# Mutating a nanobody against a Lactobacillaceae reductase

The target was a reductase from Lactobacillaceae.

Target sequence: MLFKYKDDYQKIVYDLLSLVPNMDKMDRITDEIDWYQDDDSRNFYLWKDQNDNWSGLLGVEDKEQNLLIRRLILVPEMFTLPNCFKMLDELEKIDLGKKIVGSLETAKVCEEWEQAQNE

Starting nanobody, numbered sequentially: QVQLVETGGGLVQPGGSLKLSCAASGSDIDDYVMGWYRQAPGKQRELVATMLGDFPVNSEDSVKGRFTISRDNAKNTVYLQMNSLKPEDTAVYYCNAIDYYNPSAQYWGQGTQVTVSS

This is the structural model for those sequences.
């Protein structure tokens, strides 16, 4: 289940962003969090798994026609293609009428998700 | 493409220890979610431990505190340290790699047998 970011969640978001490969500097994580907070079009959504644990993070930028997925992060124990799809399915339910598109880093998972929907 | 080769299995007495190795070639493991799975006869394959980057996770309560996943980036190798082994740990242990940026790309090793018996 997806939950829109609130300032109470900053520690959780920090910990999830630190999972990204080659994310090895605190300044880069802090700068990314600040970058999302500086613009209302950029939002984090936290994902709870079936055991009610904070296990995922979506970084999303709201464009006029599209939702751009900038980050799709799952903790290692929940890192599966079906769980990636659950996160995107839940995002689609939240934002009516906009097409979900991948960034350079998320393009493959977003393409697989779109194909799985038989479009 | 990633190729994975497990070593370190064998026969051990209850209470003993083993260290499994998974040597990876073809790509750096930094971009992969690395995992150890096991499959006992007549049972489903189950996740034992996993890690991404420096963040290890033990998946099952029954192995918590006894098994530790780790890695050596210089050797491009992932390890499973198995302590306080019990007969119910008897299984084939498999190394798994999932491409972080392409989660449909998943690779398995051949497996290594661990047998815990008197």
């Amino acid at each position: 289940m997806l939950f829109k970011y609130k300032d109470d969640y900053q520690k959780i978001v920090y910990d999830l962003l630190s999972l990204v490969p080659n994310m090895d500097k605190m300044d880069r994580i802090t700068d990314e969090i600040d970058w999302y907070q500086d613009d209302d079009s950029r939002n984090f959504y936290l994902w709870k798994d079936q055991n009610d644990n904070w296990s995922g993070l979506l970084g999303v930028e709201d464009k006029e026609q599209n939702l751009l997925i900038r980050r799709l992060i799952l903790v290692p124990e929940m890192f599966t293609l079906p769980n990636c799809f659950k996160m995107l399915d839940e995002l689609e339910k939240i934002d009516l009428g906009k097409k979900i598109v991948g960034s350079l880093e998320t393009a493959k998972v977003c393409e697989e998700w779109e194909q799985a929907q038989n479009e | 493409q990633v190729q994975l080769v497990e070593t370190g299995g064998g026969l051990v007495q209850p209470g003993g220890s083993l260290k499994l190795s998974c040597a990876a070639s073809g790509s750096d493991i930094d971009d992969y979610v690395m995992g150890w799975y096991r499959q006992a006869p007549g049972k489903q394959r189950e996740l034992v431990a996993t890690m991404l980057g420096d963040f290890p996770v033990n998946s099952e309560d029954s192995v918590k505190g006894r098994f530790t996943i780790s890695r050596d980036n210089a050797k491009n190798t992932v390890y499973l340290q198995m302590n306080s082994l019990k007969p119910e740990d008897t299984a084939v242990y498999y190394c798994n790699a999932i491409d972080y940026y392409n989660p449909s790309a998943q690779y398995w090793g051949q497996g290594t047998q661990v047998t815990v018996s008197s």

All structures and binding outcomes described here were computed rather than measured.

## F55Y/I98L/Y101F

Three conservative mutations replaced F55 in CDR2, which touched target S18 and L19, and I98 and Y101 in CDR3, which touched target F79 and E105, respectively. The variant ranked far lower than the starting design, which remained the running best. No reliable complex emerged, so the loss could not be traced to a particular contact.

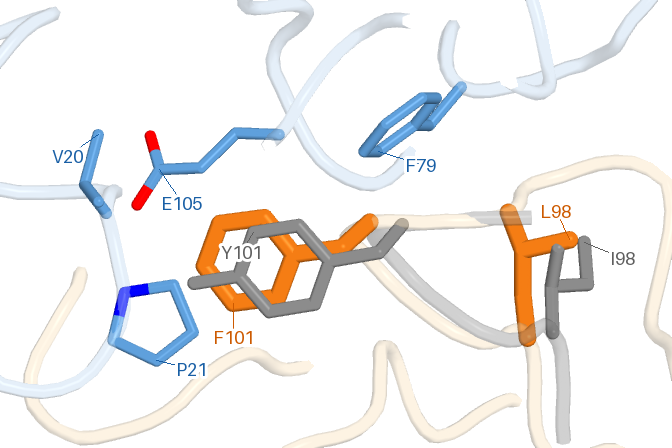
Y101F and I98L, with old side chains in gray, new ones in orange, and target V20, P21, F79 and E105 in blue. The close-ups each come from a single predicted structure, whose polar contacts are dashed; the description keeps to bonds found in a majority of the models.

## D31W/V33Y/Y101K

In CDR1, D31 had grazed target P21 and N22, and V33 had rested against target P76 and F79; Y101 had met target E105. Together, the mutations were predicted to impair binding severely.

W31 lay against target P21, and Y33 added a hydrogen bond to the backbone of target L74. K101 made only glancing contacts, while binder Y100 gained a hydrogen bond to target E105. However, binder T50, L52 and F55 all lost contacts, suggesting that the new interactions came at the expense of CDR2.

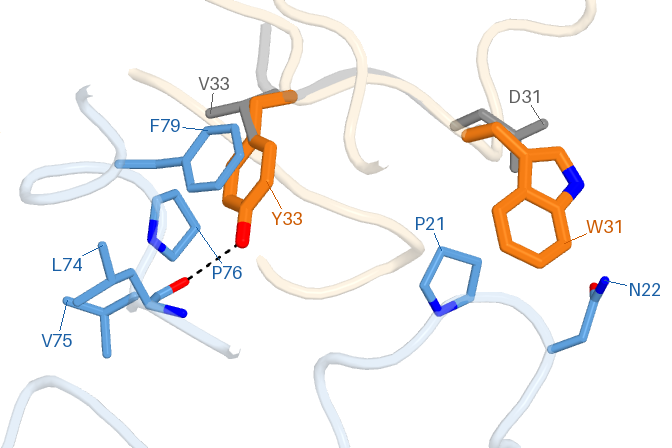
V33Y and D31W with target P21, N22, L74, V75, P76 and F79.

## Y100I

Isoleucine replaced a CDR3 tyrosine that lay against target P21 and F79. This variant underperformed badly in silico and could not be placed reliably. Hydrophobicity alone apparently could not substitute for tyrosine's ring or hydroxyl.

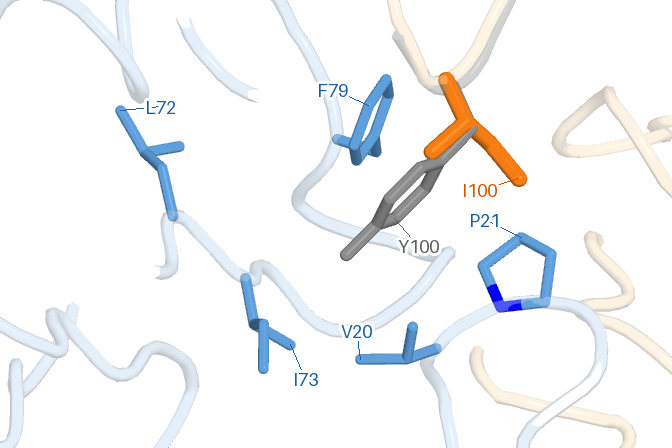
Y100I overlaid on the running best's pose, with target V20, P21, L72, I73 and F79.

## D99M

D99 in CDR3, which only brushed target F79, became methionine. Predicted binding diminished sharply, and no dependable pose remained. So faint a contact did not explain the loss; the aspartate may instead have supported the loop's shape.

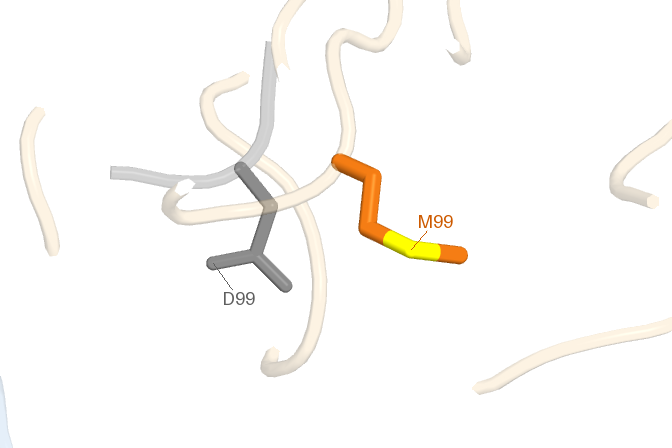
D99M, with no target residue near enough to be drawn.

## Y101G

This mutation removed the CDR3 side chain that leaned on target E105. The variant ranked far below the running best, with its placement uncertain. Glycine probably cost both contact surface and loop rigidity.

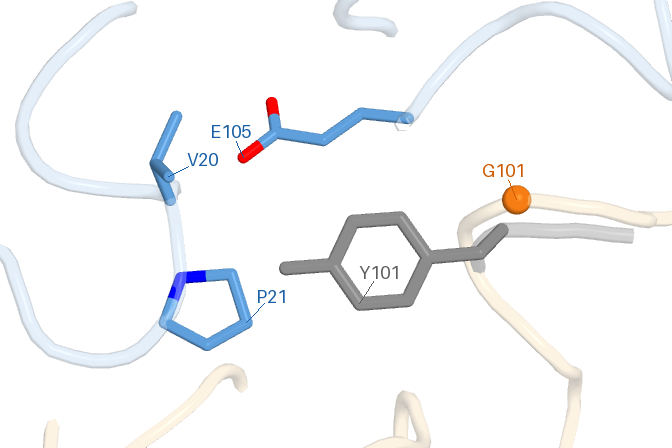
Y101G with target V20, P21 and E105.

## Y100H/Y101K/P103T

Three CDR3 residues became more polar. Y100 had touched target P21 and F79, Y101 target E105, and P103 target F79, L81 and V109. The combination was predicted to impair binding greatly and gave no trustworthy complex. Any attraction between lysine and target E105 was apparently too little to offset the altered packing.

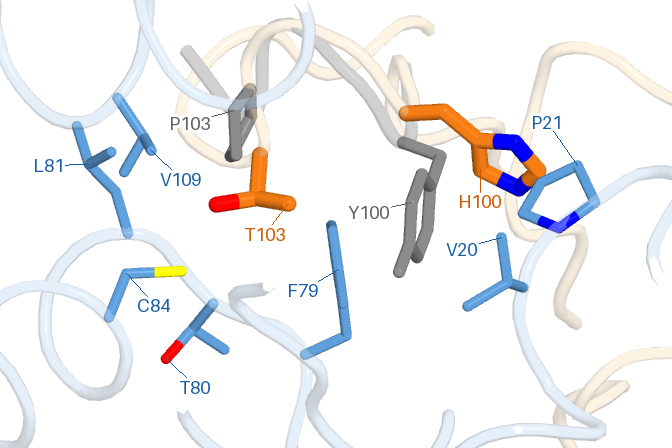
Y100H and P103T overlaid on the running best's pose, with target residues including P21, F79, L81 and V109.

## V33I/L52P/Y100S

These mutations spanned all three CDRs. V33 had contacted target P76 and F79, L52 target L19 and P76, and Y100 target P21 and F79. In silico, the variant underperformed by a wide margin, and its binding mode was unresolved. Losing Y100 may have been enough, although proline could also have distorted CDR2.

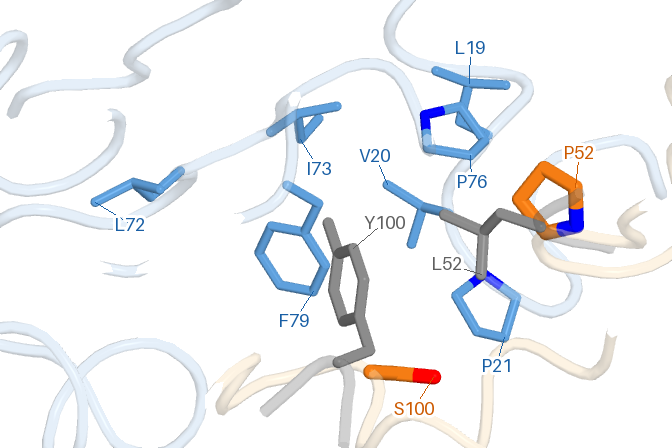
Y100S and L52P with target residues including L19, P21, P76 and F79.

## T50D

Aspartate replaced the CDR2 threonine that sat against target P76 and E77. The mutation was predicted to diminish binding steeply. No reliable pose showed why, but repulsion between the new carboxylate and target E77 was a plausible cause.

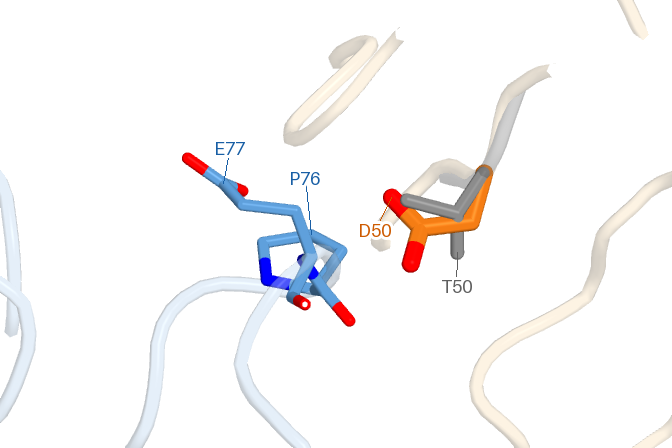
T50D overlaid on the running best's pose, with target P76 and E77.

## Y100S

Here the only mutation was to serine at Y100, the neighbor of target P21 and F79. The variant ranked much lower and lacked a well-defined complex. Since neither a small polar residue nor a branched hydrophobic one had served, tyrosine's broad ring probably mattered.

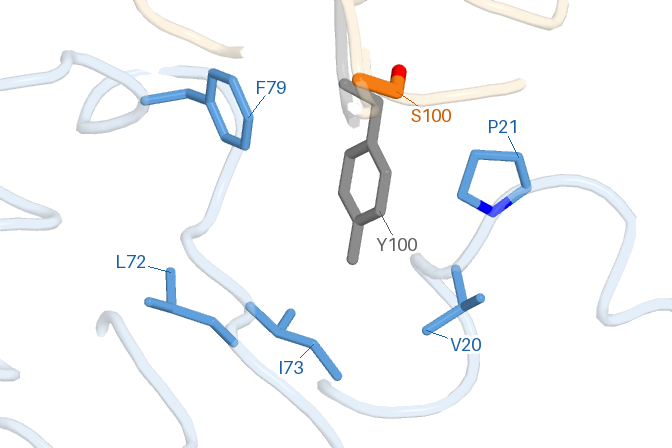
Y100S overlaid on the running best's pose, with target V20, P21, L72, I73 and F79.

## V33T/L52I/F55Y

These mutations roughly preserved size. V33 had touched target P76 and F79, L52 target L19 and P76, and F55 target S18 and L19. Predicted binding was heavily impaired, and the nanobody could not be positioned with confidence. Added polarity or altered branching may have disturbed this largely hydrophobic patch, but the effects could not be separated.

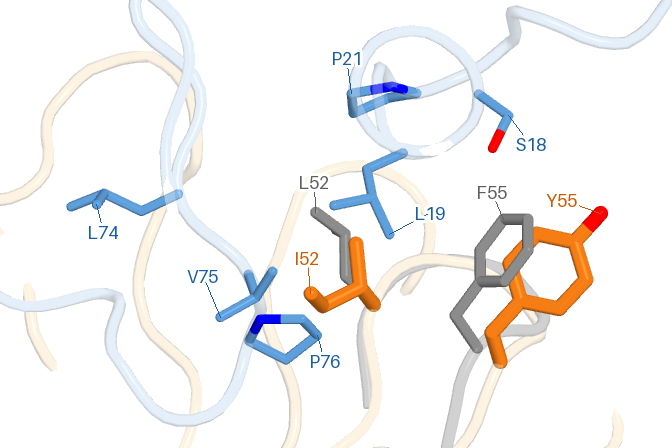
F55Y and L52I overlaid on the running best's pose, with target residues including S18, L19, V75 and P76.

## I98K

Lysine replaced I98, a CDR3 residue resting on target F79. The variant underperformed severely in silico, leaving no credible pose. A charged, flexible chain probably fitted against that ring less well than compact, nonpolar isoleucine.

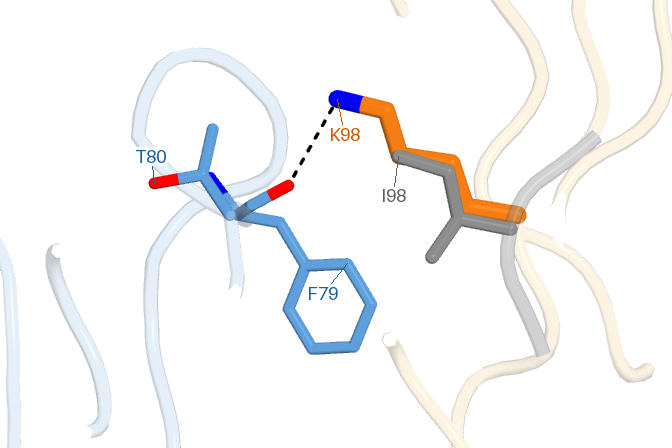
I98K with target F79 and T80.

## D31F

Phenylalanine replaced the CDR1 aspartate that just reached target P21 and N22. This mutation was predicted to improve binding, and the variant became the running best.

F31 settled against both target residues. Aromatic rings often stack well on proline, which likely explained the gain. Tryptophan had also reached target P21, so the loss with D31W/V33Y/Y101K may have come from its greater bulk or from the accompanying mutations.

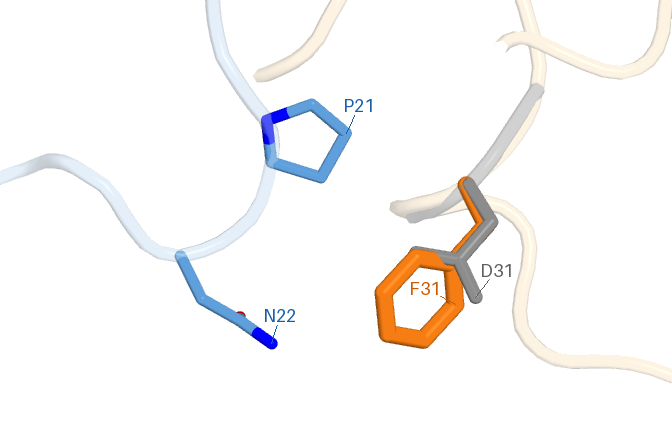
D31F with target P21 and N22.

## L52F/V57R/Y100M

With D31F retained, three more residues changed. L52 had contacted target L19 and P76, V57 in CDR2 target E77, and Y100 target P21 and F79. The variant ranked far lower than the running best. Without a reliable structure, there was no evidence of a salt bridge between R57 and target E77. Removing Y100 was again a likely contributor.

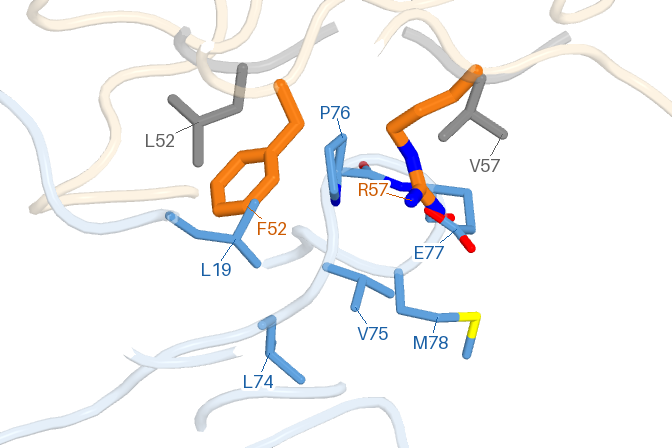
V57R and L52F overlaid on the running best's pose, with target residues including L19, P76 and E77.

## F55Y/N58T/P103V

In the running best, F55 touched target L19 and P76, N58 in CDR2 had no lasting target contact, and P103 met target F79, L81 and V109. The three mutations were predicted to boost binding, and all were carried forward.

Y55 kept its predecessor's partners and added target V75. V103 held on to target F79 and L81 while exchanging V109 for T80, and T58 still made no steady contact. Better packing at 55 or 103 may have been responsible, though none of the mutations was tested alone. F55Y had also appeared in two much poorer variants, a reminder that a combination's result need not apply to each member.

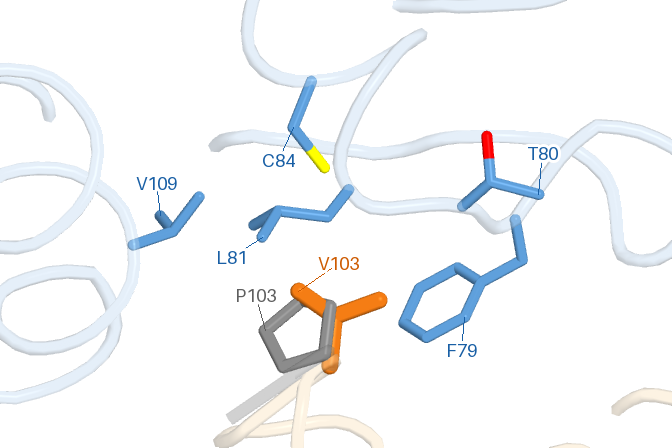
P103V with target F79, T80, L81, C84 and V109.

## L52A/D54N/P56A

All three mutations lay in CDR2, where L52 had rested on target L19 and P76, while D54 and P56 had no persistent partners on the target. The variant outperformed the running best in silico and took its place.

A52 only skimmed target L19 and P76, and N54 lightly touched target D24. Elsewhere, binder Y55 gained contact with target E77, and binder Y100 traded target F79 for V20. A smaller residue at 52 and the loss of proline may have let the loop settle differently, while asparagine may have eased repulsion from target D24.

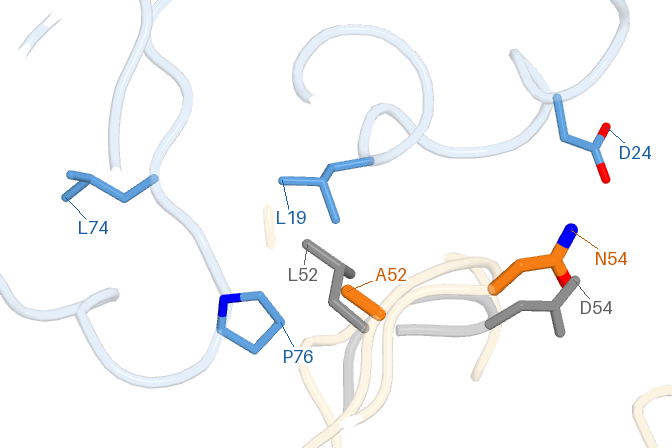
L52A and D54N with target L19, D24, L74 and P76.

## V33L/V57Y/Y101F

Two valines were enlarged: V33, against target P76 and F79, and V57, against target E77. Y101, by now touching target P21 and E105, lost its hydroxyl. Binding was predicted to diminish greatly, so the running best stood.

All three new residues kept the same partners, and binder Y100 added target L19, so the contacts did not explain the loss. Crowding or the missing hydroxyl remained possible causes.

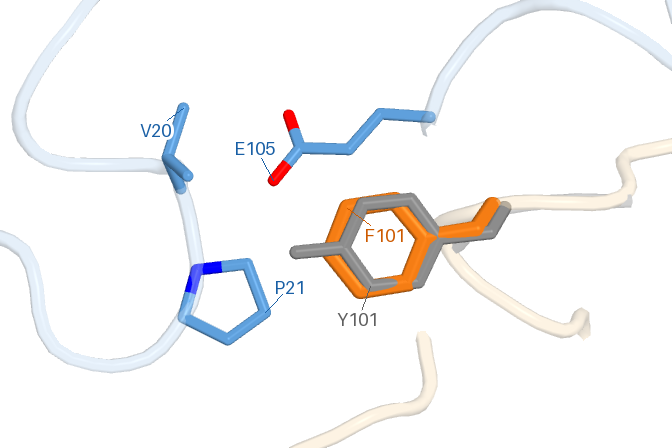
Y101F with target V20, P21 and E105.

## The final design: D31F/L52A/D54N/F55Y/P56A/N58T/P103V

The best design overall carried these seven mutations and ranked far higher than the starting nanobody, with a confidently predicted interface.

Final sequence: QVQLVETGGGLVQPGGSLKLSCAASGSDIDFYVMGWYRQAPGKQRELVATMAGNYAVTSEDSVKGRFTISRDNAKNTVYLQMNSLKPEDTAVYYCNAIDYYNVSAQYWGQGTQVTVSS

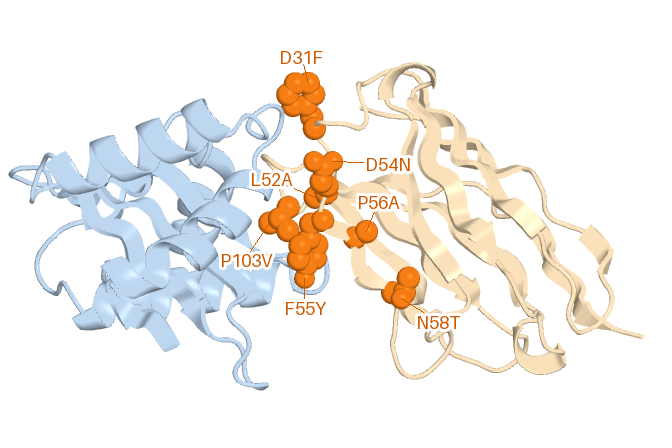
The final complex, with the target in pale blue, the binder in pale orange and side chains that differ from the start as orange spheres.

## What this target wants from a binder

The predictions favored aromatic side chains around target P21: phenylalanine at binder position 31 and tyrosines at 100 and 101, the tyrosines also reaching target V20 and E105, respectively. Single mutations supported all three choices.

Along target P76 to L81, they favored compact, uncharged binder residues, namely V33, T50, V57, I98 and V103. Binder Y55 spanned target L19, V75 and P76 and hydrogen-bonded to target E77, although Y55, V103 and the other retained CDR2 mutations were supported only in combination. Three untested binder residues completed the modelled interface: D30 hydrogen-bonded to the backbone of target N22, N102 lay against target K108, and S104 hydrogen-bonded to target E112.

The predictions argued against replacing binder Y100 or Y101, placing an acid at 50 beside target E77, or placing lysine at 98 beside target F79. They also favored keeping binder D99 despite its minimal contact. Larger residues at 33 and 57 appeared only in much poorer combinations, which made them suspect without isolating their effects.